Biochemist: The target is a transcriptional regulator from Hyphomicrobiales.

Target sequence: MDDELRDFLRHSLRSVWNIELLLLLSRHQGRAWTAGDLVRELRASDLVVSQGVEGLQQAGLIIAGTDGSYRYSPVTPDLDRLVQQLERVYRERPSTVTKALFSSPTDKLSTFADAFRLKKD

Starting minibinder: GDAELLIKLVESLLSIDDDDIHKVPESFMRQMERVIRRLAKENAGNEKAKEVLLEFAYIMYVYFRKDNEEVREFIQELQ

Co-folded model of the target and the binder:
């Protein structure tokens, strides 16, 4: 996997859920999806979808319509090229993509460990 | 506890070469499922914990290449 795709994964996407959300939208270019449609199609939670669409908008990969729906709309051709590369790598070698997301255990595993310290007796 | 165990299981899974992933026994997957279910019960109503557990469930899906429907049913159960 080249360094540009690795940086895209780590800085713009940062989770497997965001990858799944992005690729769903990119496979159906021109289709607008409500948050509820995305929850149903991904079998995800409202939280996962709401955080995912926010992150993908900030990364310039999707846009929200006036009706509150979302669609694939990368702001540059370079972003679109990266998404197409990601689709191929994720389909062919999904573990390589996952390892890139977790290659800094302090970033991911530290966050996960902190999440469970919020549980108090 | 279970959170520490799950992190160790994920670290072990991530250390396996892509070419060797098919050699991971199903019993390892079942252990991860059991730990994730226990943590989900222990953290019912904690949305941040749920998000973390769903991420680990998806890692399990990626590594075991299970039928998407089975994994999606497990993930839906955790929601």
């Amino acid at each position: 996997m080249d360094d540009e795709l690795r940086d895209f994964l780590r800085h713009s996407l940062r989770s497997v859920w965001n990858i799944e959300l992005l690729l769903l939208l990119s496979r159906h270019q021109g289709r607008a999806w409500t948050a509820g449609d995305l929850v149903r199609e991904l079998r995800a939670s409202d939280l996962v979808v709401s955080q995912g669409v926010e992150g993908l908008q900030q990364a310039g990969l999707i846009i929200a319509g006036t009706d509150g729906s979302y669609r694939y709309s990368p702001v540059t051709p370079d972003l679109d090229r990266l998404v197409q590369q990601l689709e191929r790598v994720y389909r062919e070698r999904p573990s390589t993509v996952t390892k890139a997301l977790f290659s800094s255990p302090t970033d991911k595993l530290s966050t996960f460990a902190d999440a469970f310290r919020l549980k108090k007796d | 506890g279970d959170a520490e165990l799950l992190i160790k299981l994920v670290e072990s899974l991530l250390s396996i070469d892509d070419d060797d992933i098919h050699k991971v026994p199903e019993s390892f997957m079942r252990q991860m499922e059991r730990v994730i279910r226990r943590l989900a019960k222990e953290n019912a109503g904690n949305e941040k914990a749920k998000e973390v557990l769903l991420e680990f469930a998806y890692i399990m899906y990626v590594y075991f290449r299970k039928d998407n429907e089975e994994v999606r049913e497990f993930i839906q159960e955790l929601q």

All structures and binding effects here are computed predictions, with no experimental test behind them.

In round one, what comes of changing the binder's Leu53 to Phe, Phe56 to His, Val62 to Glu and Arg65 to Phe?

Structural biologist: The set is predicted to destabilize the complex, so the starting design remains our reference, the best so far. Originally, Leu53 meets target Phe116, Phe56 meets target Phe102, Leu109 and Phe112, and the other two touch target Pro94. The variant has no reliable placement, but polar groups at 56 and 62 probably suit these nonpolar partners poorly.

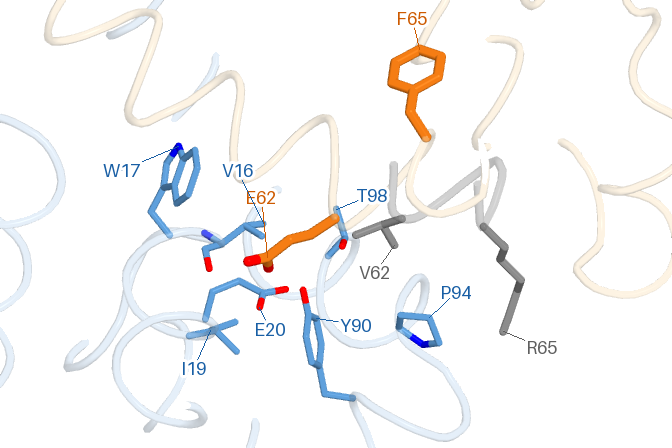
Val62 to Glu and Arg65 to Phe, overlaid on the earlier pose near target Tyr90 and Pro94, with old side chains gray, new ones orange and target residues blue. Here and below, any dashes link polar atoms that lie close in one sampled model; the text counts only contacts that most of the models share.

Biochemist: What about Val24 to Ile?

Structural biologist: The calculation is essentially indifferent, and the reference stays. Neither side chain makes lasting contact with the target from this binder loop.

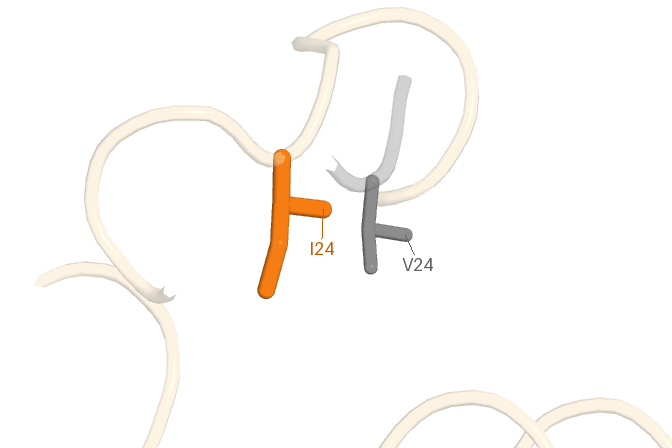
Val24 to Ile, with no target residue near enough to draw.

Biochemist: And Ile59 to Leu, in the binder's fourth helix?

Structural biologist: That is favored by the calculation and becomes the reference. Both isomers rest against target Thr98 and Phe102. Elsewhere, binder Ile16, Asp17 and Asp18 gain polar contacts with target Ser95, Lys99 and Thr96, respectively, while binder Glu11 leaves target Leu109. Leucine's different branching may let the binder settle more comfortably.

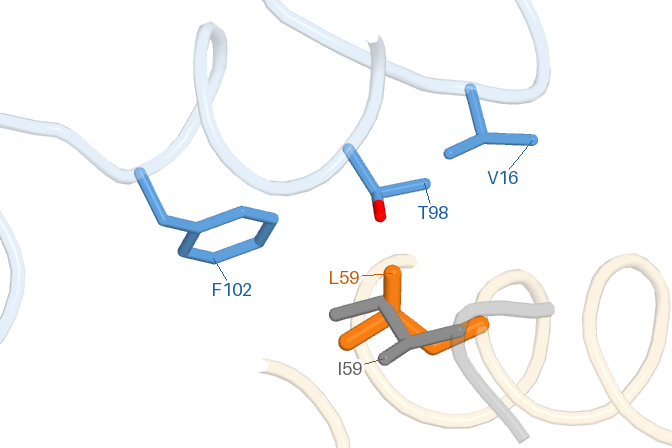
Ile59 to Leu beside target Val16, Thr98 and Phe102.

Biochemist: How does round four go, with Ile7 to Val, Leu14 to Pro, Glu55 to Lys and Phe56 to Lys?

Structural biologist: It is strongly disfavored, with no dependable bound arrangement. In the reference, binder Leu14 and Phe56 share target Phe102, and Glu55 pairs with target Lys108. Proline could disrupt the first helix, while the lysines could bring repulsion and buried charge. Their effects can't be separated.

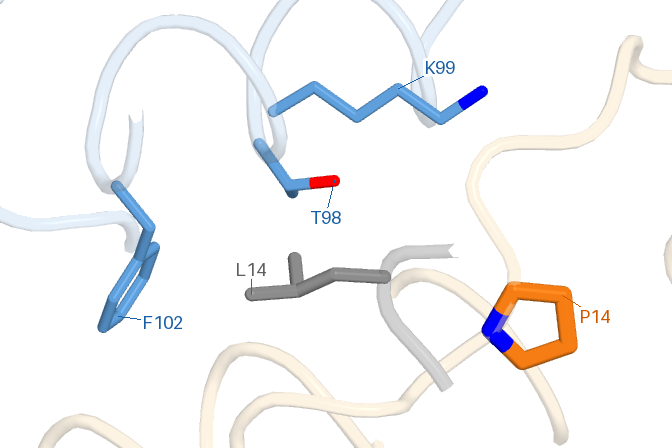
Leu14 to Pro, overlaid on the earlier pose near target Thr98, Lys99 and Phe102.

Biochemist: What follows from Glu51 to Asn, Leu54 to Thr, Glu55 to Leu and Lys66 to Glu?

Structural biologist: They are predicted to destabilize the complex greatly. Binder Glu51 and Leu54 only graze the target, but Glu55 and Lys66 form salt bridges to target Lys108 and Glu20. Removing both charges may be costly, though the new contacts are uncertain.

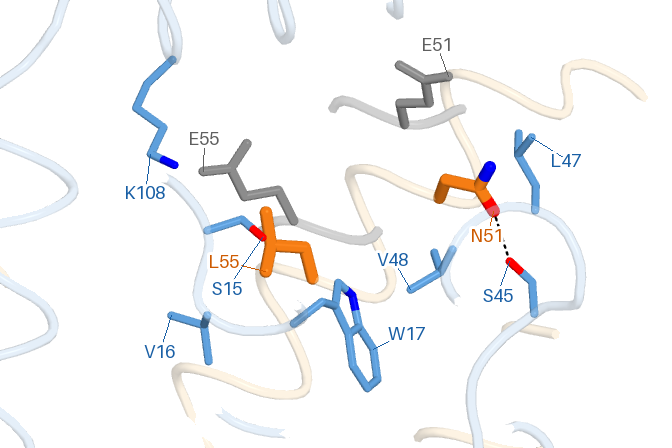
Glu55 to Leu and Glu51 to Asn near target Ser15, Leu47 and Lys108.

Biochemist: And Asp67 to Ser with Arg72 to Phe?

Structural biologist: The calculation disfavors the pair. Binder Asp67 has no steady partner, while Arg72 lies against target Arg43 despite their like charges. Removing that repulsion sounds helpful, but the variant can't be placed confidently, and the contacts leave the result unexplained.

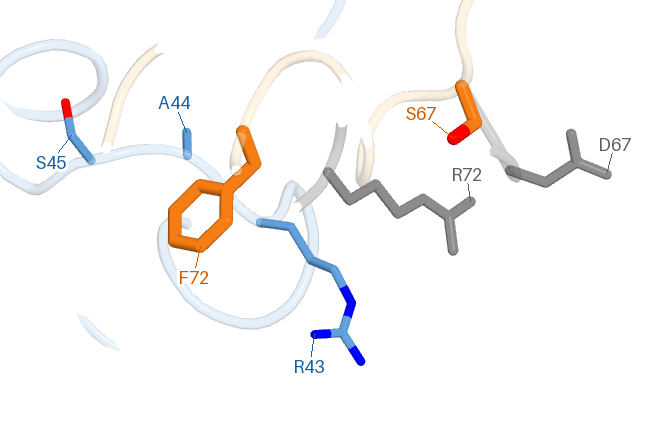
Arg72 to Phe and Asp67 to Ser, with target Arg43, Ala44 and Ser45.

Biochemist: What does Gln76 to Ala do?

Structural biologist: It is predicted to destabilize the complex, leaving the binding geometry unresolved. This fifth-helix glutamine only brushes target Arg43, too little to explain why.

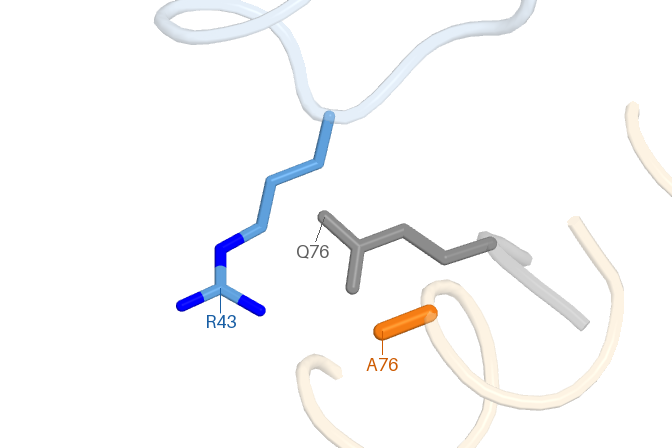
Gln76 to Ala beside target Arg43.

Biochemist: Round eight has Ile7 to Asn, Leu14 to Glu, Leu59 to Ile and Tyr61 to Ile. How does it fare?

Structural biologist: It is heavily disfavored. Binder Ile7 normally covers target Leu109, while Leu14 and Leu59 cover target Thr98 and Phe102. No trustworthy pose emerges, but making the first helix's oily face polar plausibly hurts, and the favored edit at 59 is undone too.

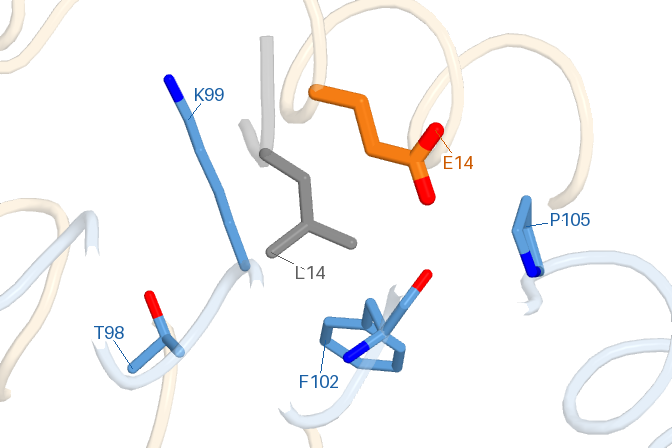
Leu14 to Glu near target Thr98, Lys99 and Phe102.

Biochemist: What about Asp18 to Ala, Asn43 to Thr, Glu55 to Met and Lys66 to Gln?

Structural biologist: A large destabilization is predicted, with no clear docking position. Binder Asp18 hydrogen-bonds to target Ser95 and Thr96, which alanine's side chain cannot do. The charges at 55 and 66 also go, and Asn43's contact with target Phe116 may change, so several losses could add up.

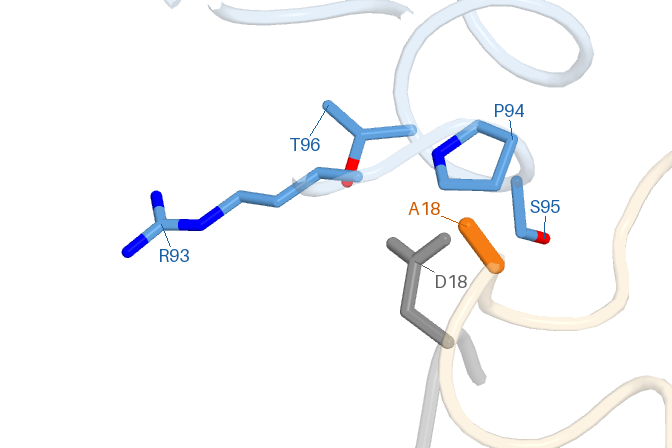
Asp18 to Ala, overlaid on the earlier pose near target Arg93, Ser95 and Thr96.

Biochemist: And Val52 to Ala with Lys66 to Arg?

Structural biologist: The pair is disfavored. Binder Val52 touches target Phe112 and Phe116, and Lys66 pairs with target Glu20. Alanine is smaller and arginine reshapes the charged group, but without a reliable model of the variant, the cause stays open.

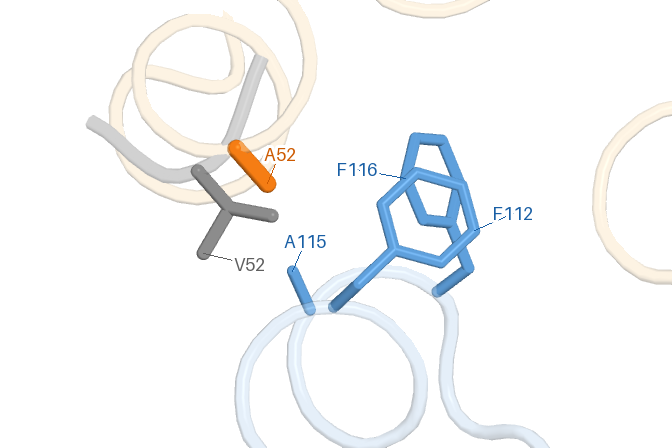
Val52 to Ala near target Phe112, Ala115 and Phe116.

Biochemist: How about Val52 to Ala, Phe56 to Leu, Tyr58 to Ala and Tyr61 to Arg?

Structural biologist: Together they are predicted to stabilize the complex greatly, and all four enter the reference. Where binder Tyr61 has no steady contact, Arg61 lies against target Trp17, forms a salt bridge to target Glu20 and hydrogen-bonds to the backbone of target Leu42. Ala58 still touches target Val16 and Trp17, and may make room for the arginine. Leu56 keeps target Phe102 and Phe112, while Ala52 keeps target Phe112 but loses Phe116. Arginine's new contacts are an attractive explanation, though no variant isolates them.

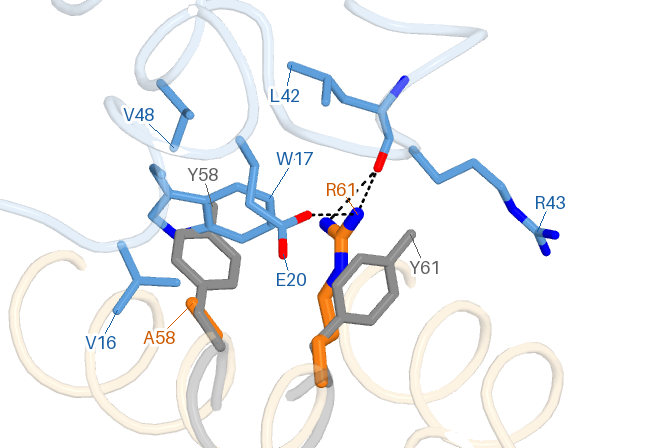
Tyr58 to Ala and Tyr61 to Arg near target Val16, Trp17, Glu20 and Leu42.

Biochemist: What happens with Ile16 to Trp, Asn46 to Tyr, Leu53 to Glu and Leu54 to Lys?

Structural biologist: The calculation disfavors them. Binder positions 16 and 54 keep their backbone hydrogen bonds, and Lys54 adds contact with target Leu47, while 46 loses only glancing contacts. Glu53 now holds a charge against target Phe116, probably a poorer match than leucine.

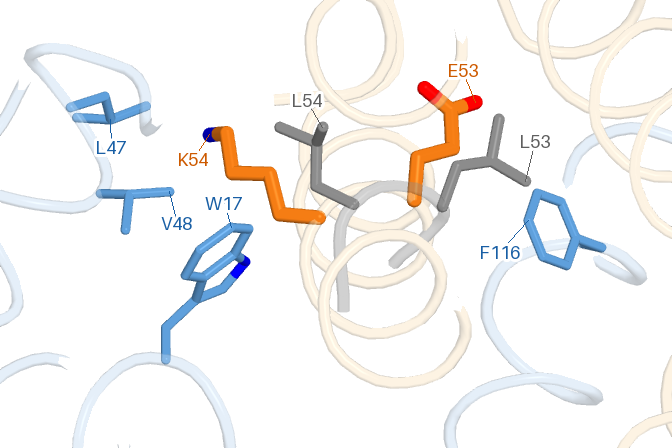
Leu54 to Lys and Leu53 to Glu near target Trp17, Leu47 and Phe116.

Biochemist: And Asp18 to Gln with Glu47 to Met?

Structural biologist: They are predicted to destabilize the complex. Binder Met47 sits more firmly on target Leu47, but Gln18, though still bonded to target Ser95, loses the hydrogen bonds to target Thr96. A short, negative aspartate probably fits the start of that target helix better.

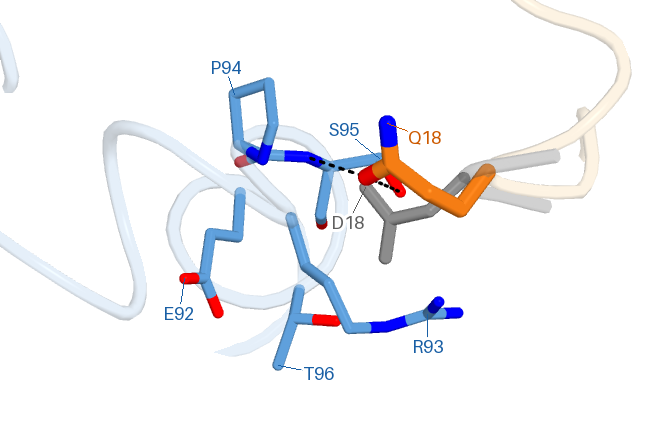
Asp18 to Gln near target Arg93, Pro94, Ser95 and Thr96.

Biochemist: Round fourteen brings Lys8 to Arg, Ala49 to Gln, Asp67 to Ser and Ile75 to Val. What is the result?

Structural biologist: The set is favored and carried forward as the reference. Binder Gln49 keeps alanine's contact with target Phe116 and also reaches target Ala115, hydrogen-bonding to its backbone. Val75 stays on target Trp17, and positions 8 and 67 have no steady partners before or after. Glutamine's reach may help, but the credit belongs to the group.

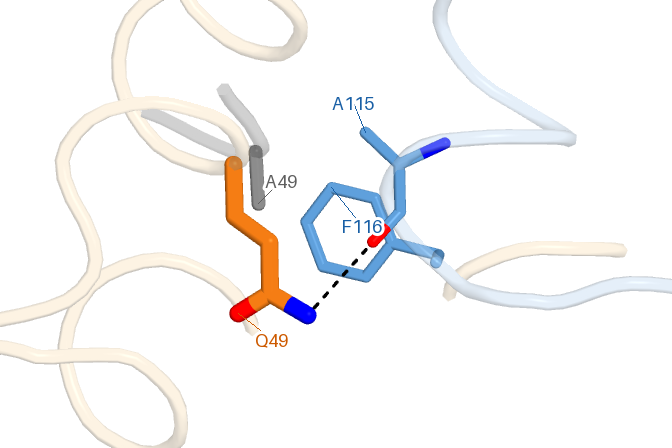
Ala49 to Gln beside target Ala115 and Phe116.

Biochemist: What about Asp18 to Tyr alone?

Structural biologist: It is strongly disfavored. Binder Tyr18 touches target Arg93 and Pro94 but gives up aspartate's bonds to target Thr96, and binder Ile16 and Tyr63 lose theirs to target Ser95. The bulky ring appears to disrupt a compact polar network.

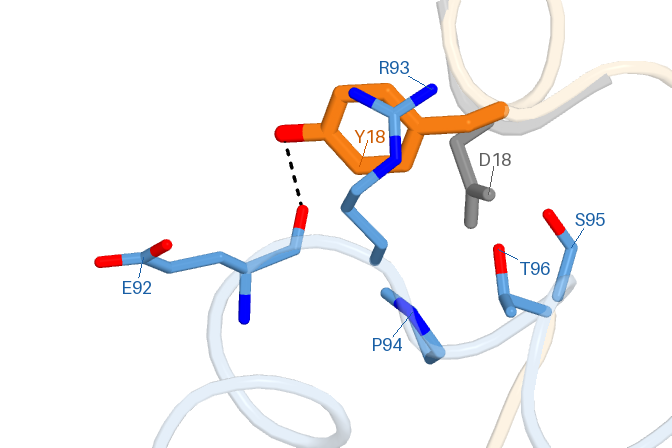
Asp18 to Tyr near target Arg93, Pro94, Ser95 and Thr96.

Biochemist: And Val24 to Ile with Lys48 to Arg?

Structural biologist: This pair is predicted to stabilize the complex, and both join the reference. Binder Arg48 rests on target Ala115, which lysine only skims. Position 24 still lacks a steady contact, and its edit alone is neutral in an earlier background, so arginine is the likelier contributor.

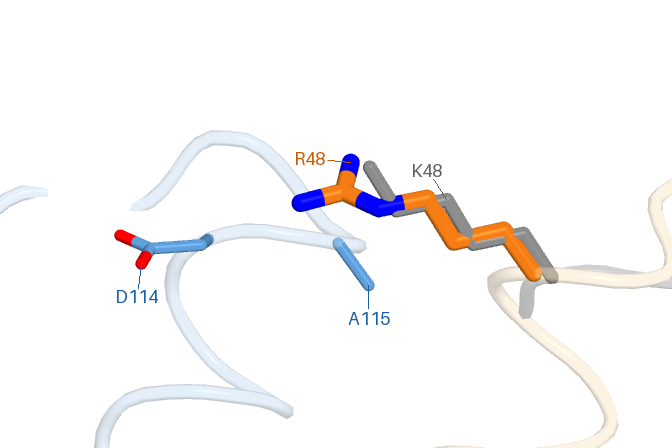
Lys48 to Arg beside target Asp114 and Ala115.

Biochemist: How do Asn43 to Gln, Arg48 to Lys, Arg65 to Tyr and Glu73 to Tyr fare?

Structural biologist: They are disfavored, so the reference stands. Binder Gln43 keeps target Phe116 and Tyr73 leans more closely on target Arg43. However, Lys48 withdraws from target Ala115, and Tyr65 loses arginine's contact with target Pro94 and its bonds to the backbone of target Tyr90 and Arg91. Those losses probably outweigh the gain.

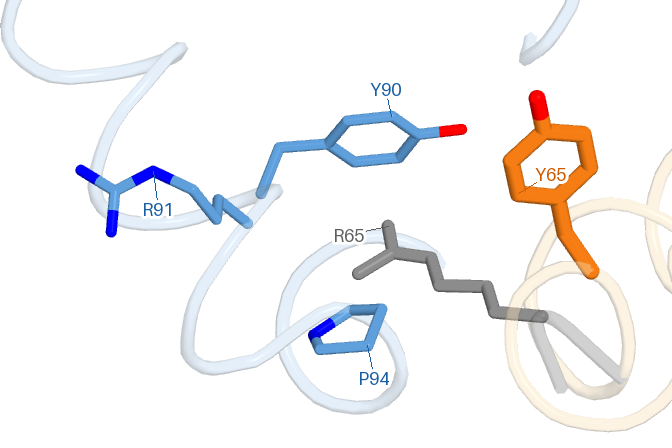
Arg65 to Tyr near target Tyr90, Arg91 and Pro94.

Biochemist: Which design comes out best overall?

Structural biologist: The reference from round sixteen, which the calculation strongly favors over the start: GDAELLIRLVESLLSIDDDDIHKIPESFMRQMERVIRRLAKENAGNERQKEALLELAALMRVYFRKSNEEVREFVQELQ

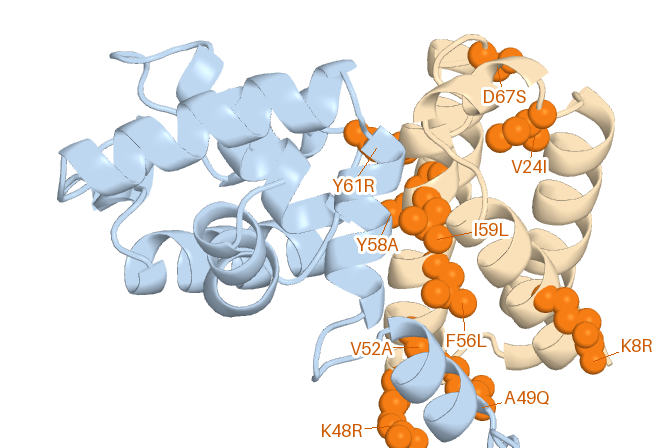
The final complex, with the target pale blue, the binder pale orange and side chains that differ from the start as orange spheres.

Biochemist: So what does this target want from a binder?

Structural biologist: The predictions favor a nonpolar face, built from binder Ile7, Leu14, Leu53, Leu56 and Leu59, against the target patch around Phe102, Leu109 and Phe112. Large rings seem unnecessary at 56 and 58: the most strongly favored set has leucine and alanine there, with Arg61 reaching target Trp17 and Glu20.

Around that face, they favor binder Asp18 at target Ser95 and Thr96, Glu55 near target Lys108, Arg65 at the backbone of target Tyr90 and Arg91, and long polar side chains at 48 and 49 beside target Ala115. They disfavor tyrosine at 18, alanine at 76, and sets that put charge or proline into the nonpolar face or remove salt bridges. Since most edits come in groups, the clearest individual preferences are for binder Asp18, Leu59 and Gln76.